Stepwise mutation of an antibody Fv against 7,8-dihydroneopterin aldolase

The target was 7,8-dihydroneopterin aldolase from a Verrucomicrobiota bacterium: MDKITIKDLELDAYIGVTAAERSRPQKVLLTLILERDLGEAGRTDTESATTPYDEVVQAVHDVVAERPRKLIEAMALEIAREILYRRMAVAVTVEVKKFSIPKTKYVSVELHRSL

The starting design was an antibody Fv, with each chain numbered sequentially from its first residue: VH: EVQLVESGPSLVKPSQTLSLTCSVTGDSIRRGRWNWIRKFPGNKLEFMGYIHYSESIYYKPSLKSRISITRDTSKNQYFLQLNSVTAEDTATYYCARIALDPAYDTYTMDYWGQGTSVTVSS VL: DIQMTQTTSSLSASLGDGITISCRASQDIGGFLNWYQQKPDGTVKLLIYYTSILQSGVPSRFSGSGSGTDYSLTISNLEQEDIATYFCQQGLTEDDTFGGGTKLEIK

Computed backbone of the complex, before any changes:
């Protein structure tokens, strides 16, 4: 299946298991891999035949901004479900990187969901 | 708790525009997704479209040329406009909230208005 | 669009009976299937979501099951207040298609 990749989208999120952690924004990095047929867009050079990347980014921002969350797993699942609900892809892989654990570069969750 | 109430005319003449208001209490339309549904004579339900809190919109394709869904966040209201109505638009119109249950990653229409009956007739 | 079919348009049953209402999707919807109750006065409530999860406040005599394309709603120990029309609805994609409804009457 053909893929569109949005790598390391930077967002501020209210995320963490404690209320104190959730009260302050934290940087997260999102990587999205959208699976869909890209053949028509490639043949016709028409924007309507593909997924508009700025609409995907806006949908992700909207999900992240809607509420605080305890777990990056929850954030990733809701992003995946929104992408599929809007039919932006037939399958999506979502990775969320969080930088809050001392002595690590990051911790992350990656999950895959399909129609 | 969350309550939705539809208001607007009960009679509209053919070729005119149907305009309805959904007034929301107990929740803010600055969050979530808000829709319009209609029930035809004969009890068939049709999802018409929604407005997302970001102002992203979905319209059922068969209605796309005639439908508009907008909102006024200062009044906590959202609106349906349906242009060029015919007798086939006679229905009971409902507003409802679409909610995501994150435990099951599923969208539902968890709160509905009482419905408002609209007749399109000369 | 995903088409939702309820082949039985009406059912008649006695108080205390059990009944099952069927719903079929035109494609696999992965369990993203909701059930709604419309009372005779026109009010509508969510009963069951994600195939089998009861909405808060819904009596346990209601249950849902199914997978893939085939789903059902079961009501046991029918009560007078269960007189209603029952609709299935797919929540997989944003077109949110409804079934044609099944009207339940108590004889």
């Amino acid at each position: 299946m053909d893929k569109i990749t949005i790598k390391d989208l930077e967002l501020d999120a209210y995320i963490g298991v404690t209320a104190a952690e959730r009260s302050r924004p934290q940087k997260v990095l999102l990587t999205l891999i959208l699976e869909r047929d890209l053949g028509e867009a490639g043949r016709t050079d028409t924007e309507s035949a593909t997924t508009p990347y700025d609409e995907v980014v806006q949908a992700v921002h909207d999900v992240v901004a809607e509420r605080p969350r305890k777990l990056i797993e929850a954030m990733a699942l809701e992003i995946a479900r929104e992408i599929l609900y809007r039919r932006m892809a037939v399958a999506v892989t979502v990775e969320v990187k969080k930088f809050s654990i001392p002595k690590t570069k990051y911790v992350s969750v990656e999950l895959h969901r399909s129609l | 708790e969350v309550q939705l109430v539809e208001s607007g005319p009960s009679l509209v003449k053919p070729s005119q525009t149907l305009s309805l208001t959904c007034s929301v209490t107990g929740d803010s339309i600055r969050r979530g997704r808000w829709n319009w549904i209609r029930k035809f004579p004969g009890n068939k339900l049709e999802f018409m479209g929604y407005i997302h809190y970001s102002e992203s919109i979905y319209y059922k394709p068969s209605l796309k040329s005639r439908i508009s869904i907008t909102r006024d966040t200062s009044k906590n209201q959202y609106f349906l406009q349906l242009n060029s109505v015919t007798a086939e638009d006679t229905a009971t119109y409902y507003c409802a909230r679409i909610a995501l249950d994150p435990a099951y990653d599923t969208y539902t229409m968890d709160y509905w208005g009482q419905g408002t009956s609209v007749t399109v007739s000369s | 669009d995903i088409q939702m079919t309820q082949t039985t348009s009406s059912l008649s049953a006695s108080l205390g009976d059990g009944i099952t209402i069927s719903c079929r999707a035109s494609q696999d919807i992965g369990g993203f299937l909701n059930w709604y109750q419309q009372k005779p006065d026109g009010t509508v409530k969510l009963l069951i979501y994600y195939t089998s999860i009861l909405q808060s406040g819904v009596p346990s005599r209601f249950s849902g099951s199914g997978s893939g394309t085939d789903y059902s709603l079961t009501i046991s120990n029918l009560e007078q207040e269960d007189i209603a029309t029952y609709f299935c609805q797919q929540g997989l994609t944003e077109d949110d298609t409804f079934g044609g409804g099944t009207k339940l009457e108590i004889k």

All structures and all effects on binding described here were computed with a structure prediction model; none was measured in the laboratory.

The first mutant carried the light-chain replacement F32H, in CDR-L1. It ranked far worse than the starting design, which therefore remained the working design. F32 had lain against the target's R81, whereas the model found no arrangement for H32 that it could trust, so no new contacts can be read. A plausible reason is that histidine offers R81 a smaller and more polar ring than phenylalanine does.

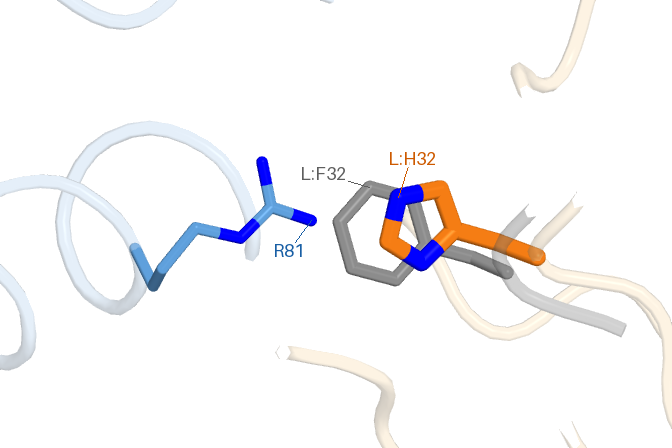
Close-up of light F32H, with the old side chain in gray, the new one in orange and the target's R81 in blue. These views use one predicted model apiece and draw its polar contacts as dashes; the text counts only contacts that most of the models share.

Next came heavy Y50D, in CDR-H2. This mutant was expected to be a weaker binder, and the working design was kept. Y50 had made only slight contact with the target's Y85 and R86, and D50 held no lasting contact at all. Elsewhere, light E94 no longer packed against R86, nor light D96 against Y85. The loss of a large aromatic side chain beside Y85 may explain the result, even though an acid might have been thought welcome near R86.

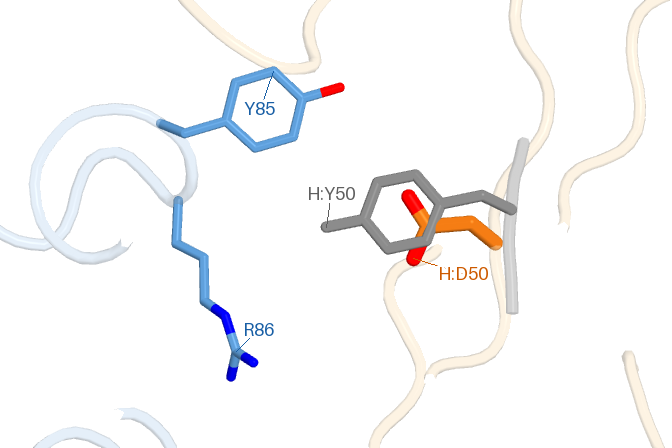
Close-up of heavy Y50D with the target's Y85 and R86.

In CDR-H3, heavy Y107T was tried. Predicted affinity fell sharply, and the replacement was not carried forward. In the working design Y107 packed against the target's R81 and Y85 and hydrogen-bonded to E82. With T107 the model gave no reliable placement of the antibody. Threonine keeps a hydroxyl group but has no ring, so the missing aromatic surface probably mattered.

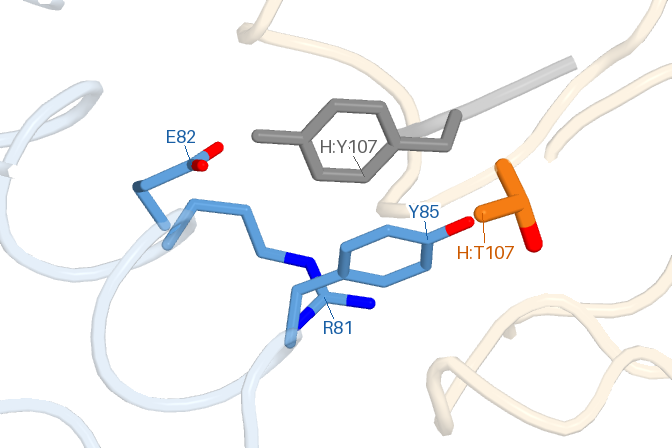
Close-up of heavy Y107T, laid onto the earlier design's pose, with the target's R81, E82 and Y85.

The light-chain pair L92T/T93I changed two neighbors in CDR-L3. The double mutant underperformed the working design by a wide margin in silico and was set aside. L92 had packed against the target's L115 and made a hydrogen bond to R81 through its own backbone, while T93 had rested on R87. Neither contact could be traced in the mutant, whose predicted placement was unreliable. Threonine's smaller nonpolar surface at 92 may have contributed, but the two replacements were not tested apart.

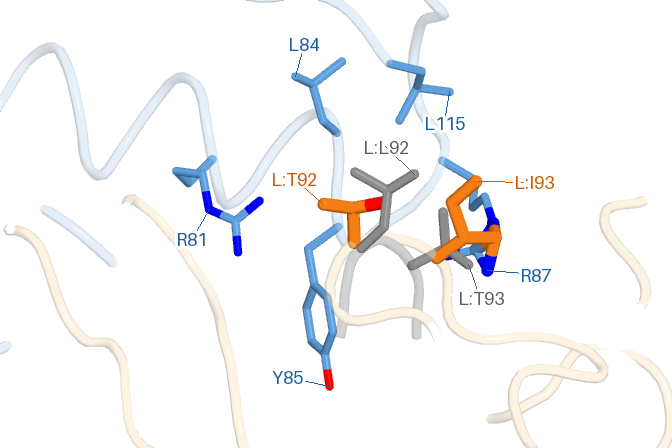
Close-up of light L92T/T93I with the target's R81, L84, Y85, R87 and L115.

The heavy-chain pair G32Y/Y58H joined a change in CDR-H1 to one in CDR-H2. It ranked about level with the working design and was not adopted. G32 had only grazed the target's E66, and Y58 had only grazed R87; their replacements made no steady contact. Heavy R31 gained a salt bridge with E66, while heavy H52 lost its packing on D62 and light D95 its packing on R87. These gains and losses may have offset one another.

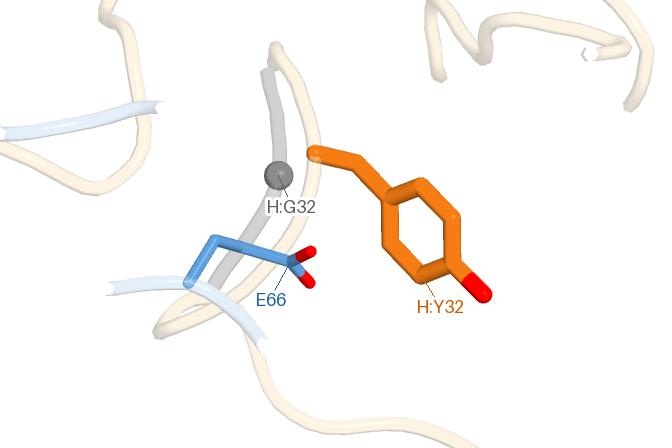
Close-up of heavy G32Y with the target's E66.

Heavy D105E, in CDR-H3, lengthened an acidic side chain without altering its charge. The mutant outperformed its parent in silico and became the working design. D105 had packed against the target's L77 and R81 and hydrogen-bonded to R81 through its backbone. E105 kept the packing, extended it to R113, and formed salt bridges with both R81 and R113. Its extra length probably let the acid serve two arginines. Heavy Y107 also gained a side-chain hydrogen bond to the backbone of R81, although light G91 and L92 lost their backbone hydrogen bonds to that residue.

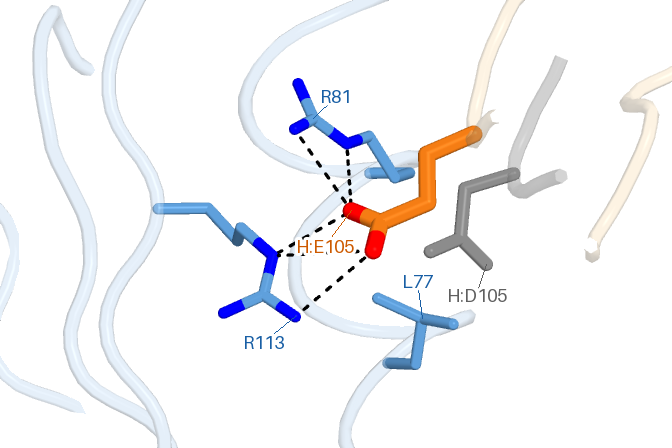
Close-up of heavy D105E with the target's L77, R81 and R113.

Heavy Y50L was then combined with light D95F, in CDR-L3. Predicted affinity was essentially unchanged, and the working design stayed as it was. Y50 had by now packed against the target's Y85, which L50 only brushed; D95 had held a salt bridge with R87, which F95 likewise only brushed. In partial exchange, heavy Y58 gained packing and a hydrogen bond on R86, and heavy Y53 reached A65. Leucine's nonpolar bulk may be tolerable beside Y85, though the paired change leaves this uncertain.

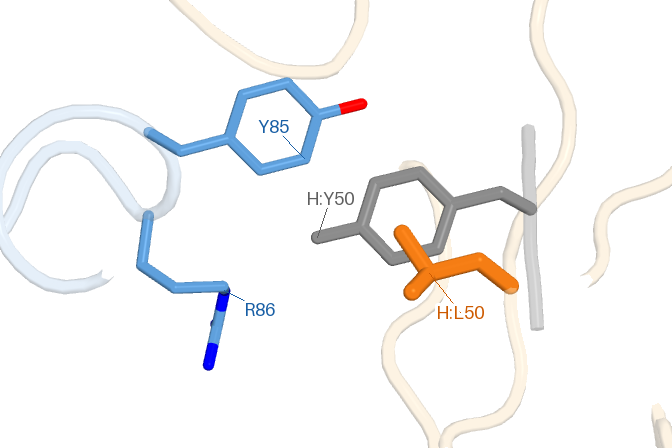
Close-up of heavy Y50L with the target's Y85 and R86.

Heavy P102Y, at another position in CDR-H3, ranked neither clearly better nor clearly worse than the working design and was not carried forward. P102 had made only light contact with the target's L77. Y102 instead formed hydrogen bonds to R67 and E78 and packed against E78. The contacts do not show why these additions brought no predicted benefit.

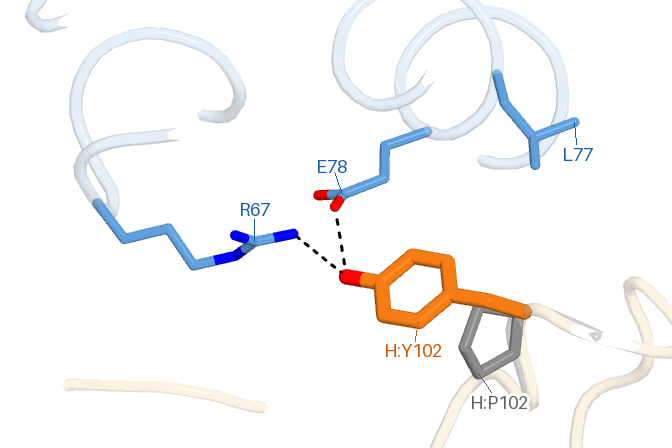
Close-up of heavy P102Y with the target's R67, L77 and E78.

The heavy-chain pair R31Q/S56P, in CDR-H1 and CDR-H2, was expected to bind about as well as the working design, which was retained. R31 had barely met the target's E66, and Q31 packed against it; S56 had barely met R86, and P56 made no steady contact. Heavy H52 gained hydrogen bonds to E66 and R86, but heavy Y53 lost its hydrogen bond to the backbone of D62. The new contacts perhaps only balanced the lost ones.

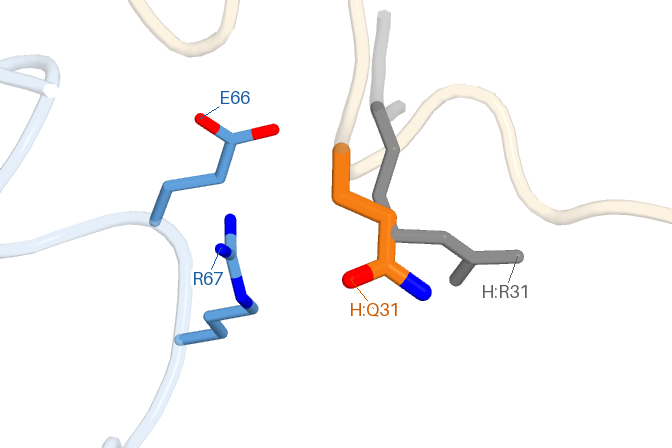
Close-up of heavy R31Q with the target's E66 and R67.

Heavy R33M replaced a basic residue in CDR-H1. The mutant ranked far worse, so R33 was kept. R33 formed a salt bridge with the target's E82 and packed against Y85, despite lying close to the like-charged R86. For M33 the model returned no dependable complex. Methionine has similar reach but no charge, which suggests that pairing with E82 was the feature missed.

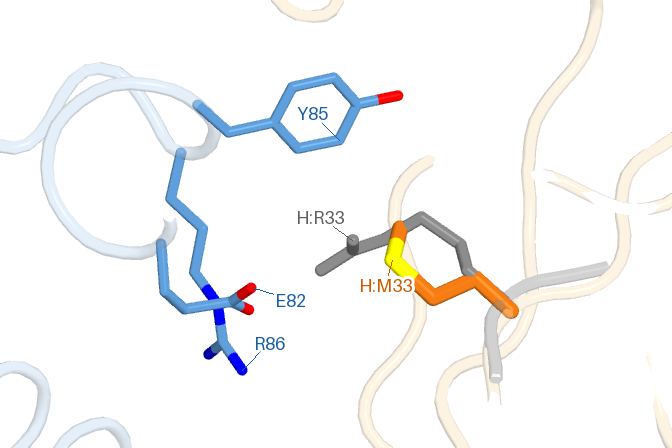
Close-up of heavy R33M, laid onto the earlier design's pose, with the target's E82, Y85 and R86.

Heavy Y107 was revisited with Y107A, and again predicted affinity fell steeply; the working design was unchanged. The tyrosine now packed against the target's R81 and Y85 and hydrogen-bonded through its side chain to the backbone of R81. No trustworthy placement was obtained with A107. Alanine, like threonine before it, lacks the ring, in keeping with a need for aromatic bulk here.

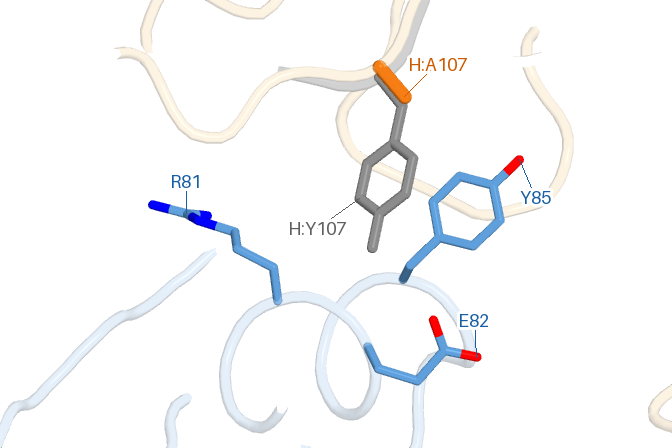
Close-up of heavy Y107A, laid onto the earlier design's pose, with the target's R81, E82 and Y85.

With heavy Y53M, in CDR-H2, the mutant ranked better than its parent and became the new working design. Y53 had packed against the target's D62 and E66 and hydrogen-bonded to the backbone of D62. M53 gave up that hydrogen bond but packed against D62, A65 and E66. A flexible, nonpolar side chain may suit the small, nonpolar A65. Nearby, heavy R31 came to pack against E66, and heavy S54 hydrogen-bonded to Q58.

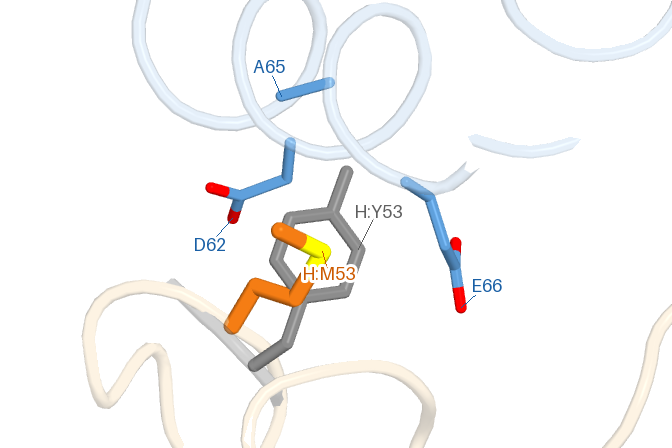
Close-up of heavy Y53M, the old binder laid onto the new pose, with the target's D62, A65 and E66.

Heavy S56R and light L92R were introduced together, in CDR-H2 and CDR-L3. This mutant was predicted to be a weaker binder, and neither replacement was kept. S56 had hydrogen-bonded to the target's D62, whereas R56 packed against R86, a residue of the same charge. R92 still packed against L115 and added a hydrogen bond to its backbone. Heavy M53 also lost A65, and heavy S54 lost Q58. Repulsion between R56 and R86 is one likely cost, but the share of each replacement cannot be separated.

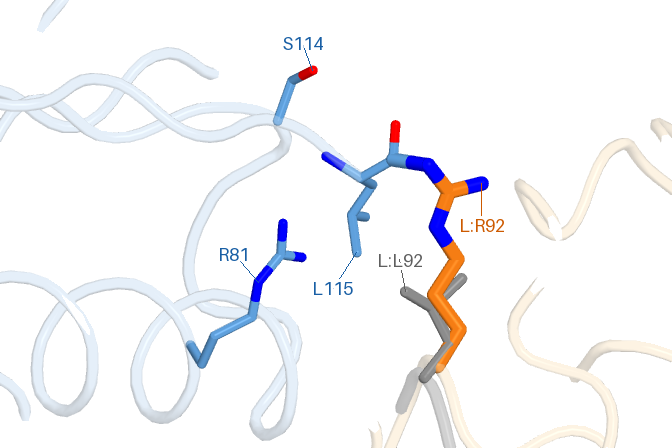
Close-up of light L92R with the target's R81, S114 and L115.

The heavy-chain pair H52M/P102L changed one residue in CDR-H2 and one in CDR-H3. Its predicted affinity rose, and both replacements entered the working design. H52 had hydrogen-bonded to the target's R86, while M52 only skimmed D62, E82 and R86. P102 had packed against E78; L102 packed against both L77 and E78. The added nonpolar contact with L77 may have helped, although the gain cannot be assigned to either replacement alone. Heavy R31 also gained a side-chain hydrogen bond to the backbone of E66, while heavy S54 lost its contacts with Q58.

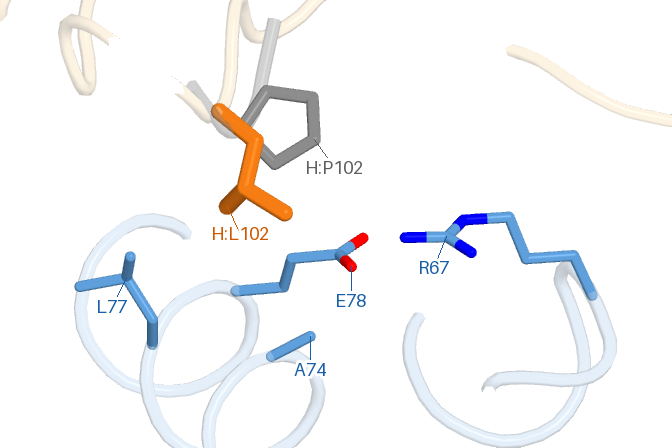
Close-up of heavy P102L with the target's R67, A74, L77 and E78.

Heavy Y50R returned to CDR-H2. The mutant ranked worse, and Y50 was retained. R50 still packed against the target's Y85 and even gained a hydrogen bond to it, but heavy R33 lost its own packing on Y85, and heavy R31 its hydrogen bond to E66. As with Y50D, a charged group had replaced an uncharged aromatic one beside Y85, which may be what the model penalized.

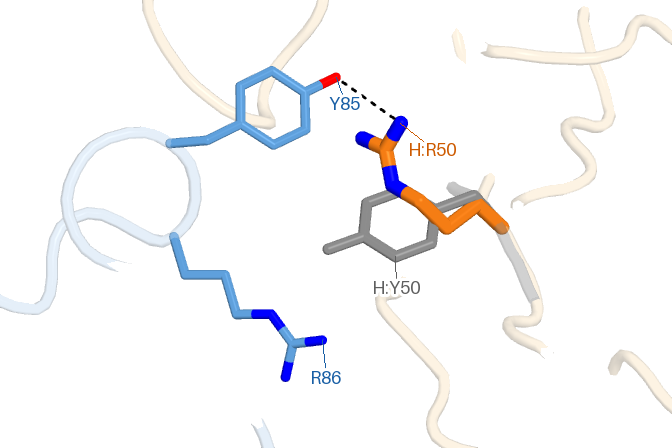
Close-up of heavy Y50R with the target's Y85 and R86.

Heavy L100F, in CDR-H3, exchanged one nonpolar side chain for a larger one. No real change in predicted affinity followed, and the replacement was not adopted. L100 had packed against the target's E78 and R81; F100 covered these and L77 as well. Meanwhile heavy Y50 lost its packing on Y85, and heavy L102 its packing on E78, so the larger ring may have gained contact only at its neighbors' expense.

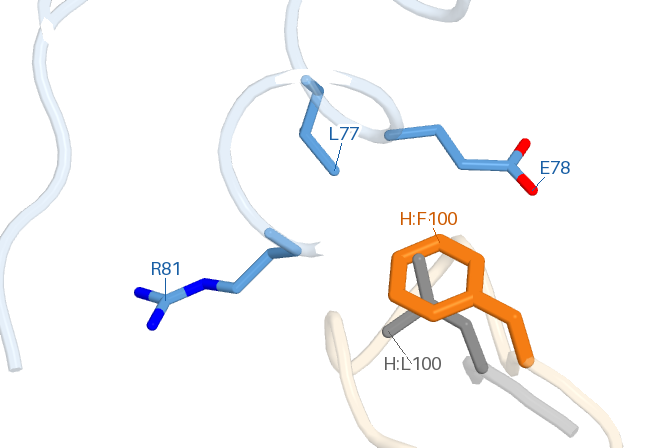
Close-up of heavy L100F with the target's L77, E78 and R81.

Light D96E, in CDR-L3, lengthened another acid. It ranked on a par with the working design, which was left as it stood. D96 had only lightly touched the target's Y85, while E96 packed against it and formed a hydrogen bond. Heavy E105 also packed against R113, but light E94 lost a salt bridge with R87, and heavy Y58 lost a hydrogen bond to the same residue. Those losses may have canceled the local gain.

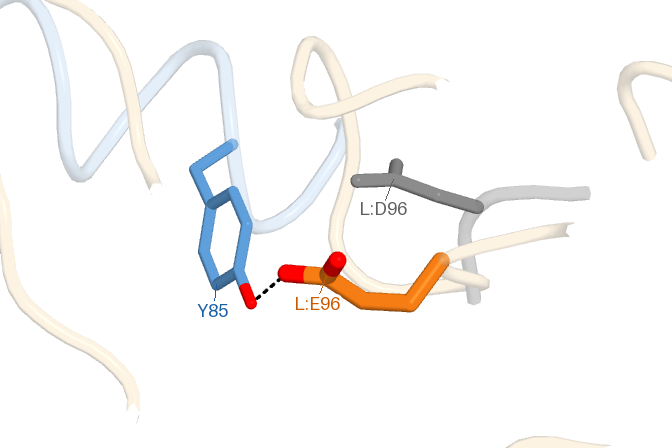
Close-up of light D96E with the target's Y85.

The best design overall thus combined heavy H52M, Y53M, P102L and D105E with an unaltered light chain, and it ranked far better in silico than the starting design: VH: EVQLVESGPSLVKPSQTLSLTCSVTGDSIRRGRWNWIRKFPGNKLEFMGYIMMSESIYYKPSLKSRISITRDTSKNQYFLQLNSVTAEDTATYYCARIALDLAYETYTMDYWGQGTSVTVSS VL: DIQMTQTTSSLSASLGDGITISCRASQDIGGFLNWYQQKPDGTVKLLIYYTSILQSGVPSRFSGSGSGTDYSLTISNLEQEDIATYFCQQGLTEDDTFGGGTKLEIK

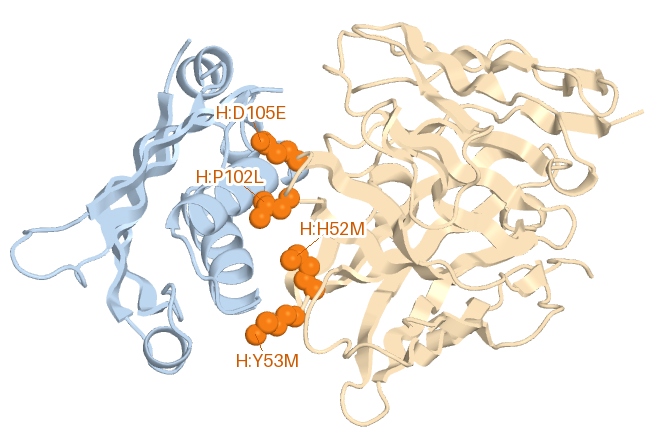
The whole final complex, with the target in pale blue, the binder in pale orange, and the side chains that differ from the start as orange spheres.

Taken together, the predictions favor a binder that meets this target's arginine-rich helical surface with well-placed acids and aromatic rings. Heavy 107 appears to need a large aromatic side chain against R81 and Y85, since both threonine and alanine were strongly disfavored. Heavy 33 appears to need a positive charge for E82, and light 32 a phenylalanine-like ring over R81, though each rests on a single replacement. At heavy 105 an acid is favored, with glutamate's length preferred to aspartate's because it can reach both R81 and R113.

Nonpolar side chains are favored at the edges of the site. Methionine at heavy 53 suited the surface around A65, and leucine at heavy 102 was carried forward beside L77, though only together with H52M. At heavy 100, leucine and phenylalanine were predicted to serve about equally. Light 92 may also prefer leucine near L115, but both alternatives there were tested alongside other changes.

The predictions advise against a charge of either sign at heavy 50, beside Y85, where tyrosine remains the safest choice. They also caution against an added positive charge at heavy 56, near R86, with the doubt that comes from a paired test. Finally, extra contacts alone are a poor guide: tyrosine at heavy 102, phenylalanine at heavy 100 and glutamate at light 96 all gained some without a predicted improvement. A new contact is best judged together with those its neighbors give up.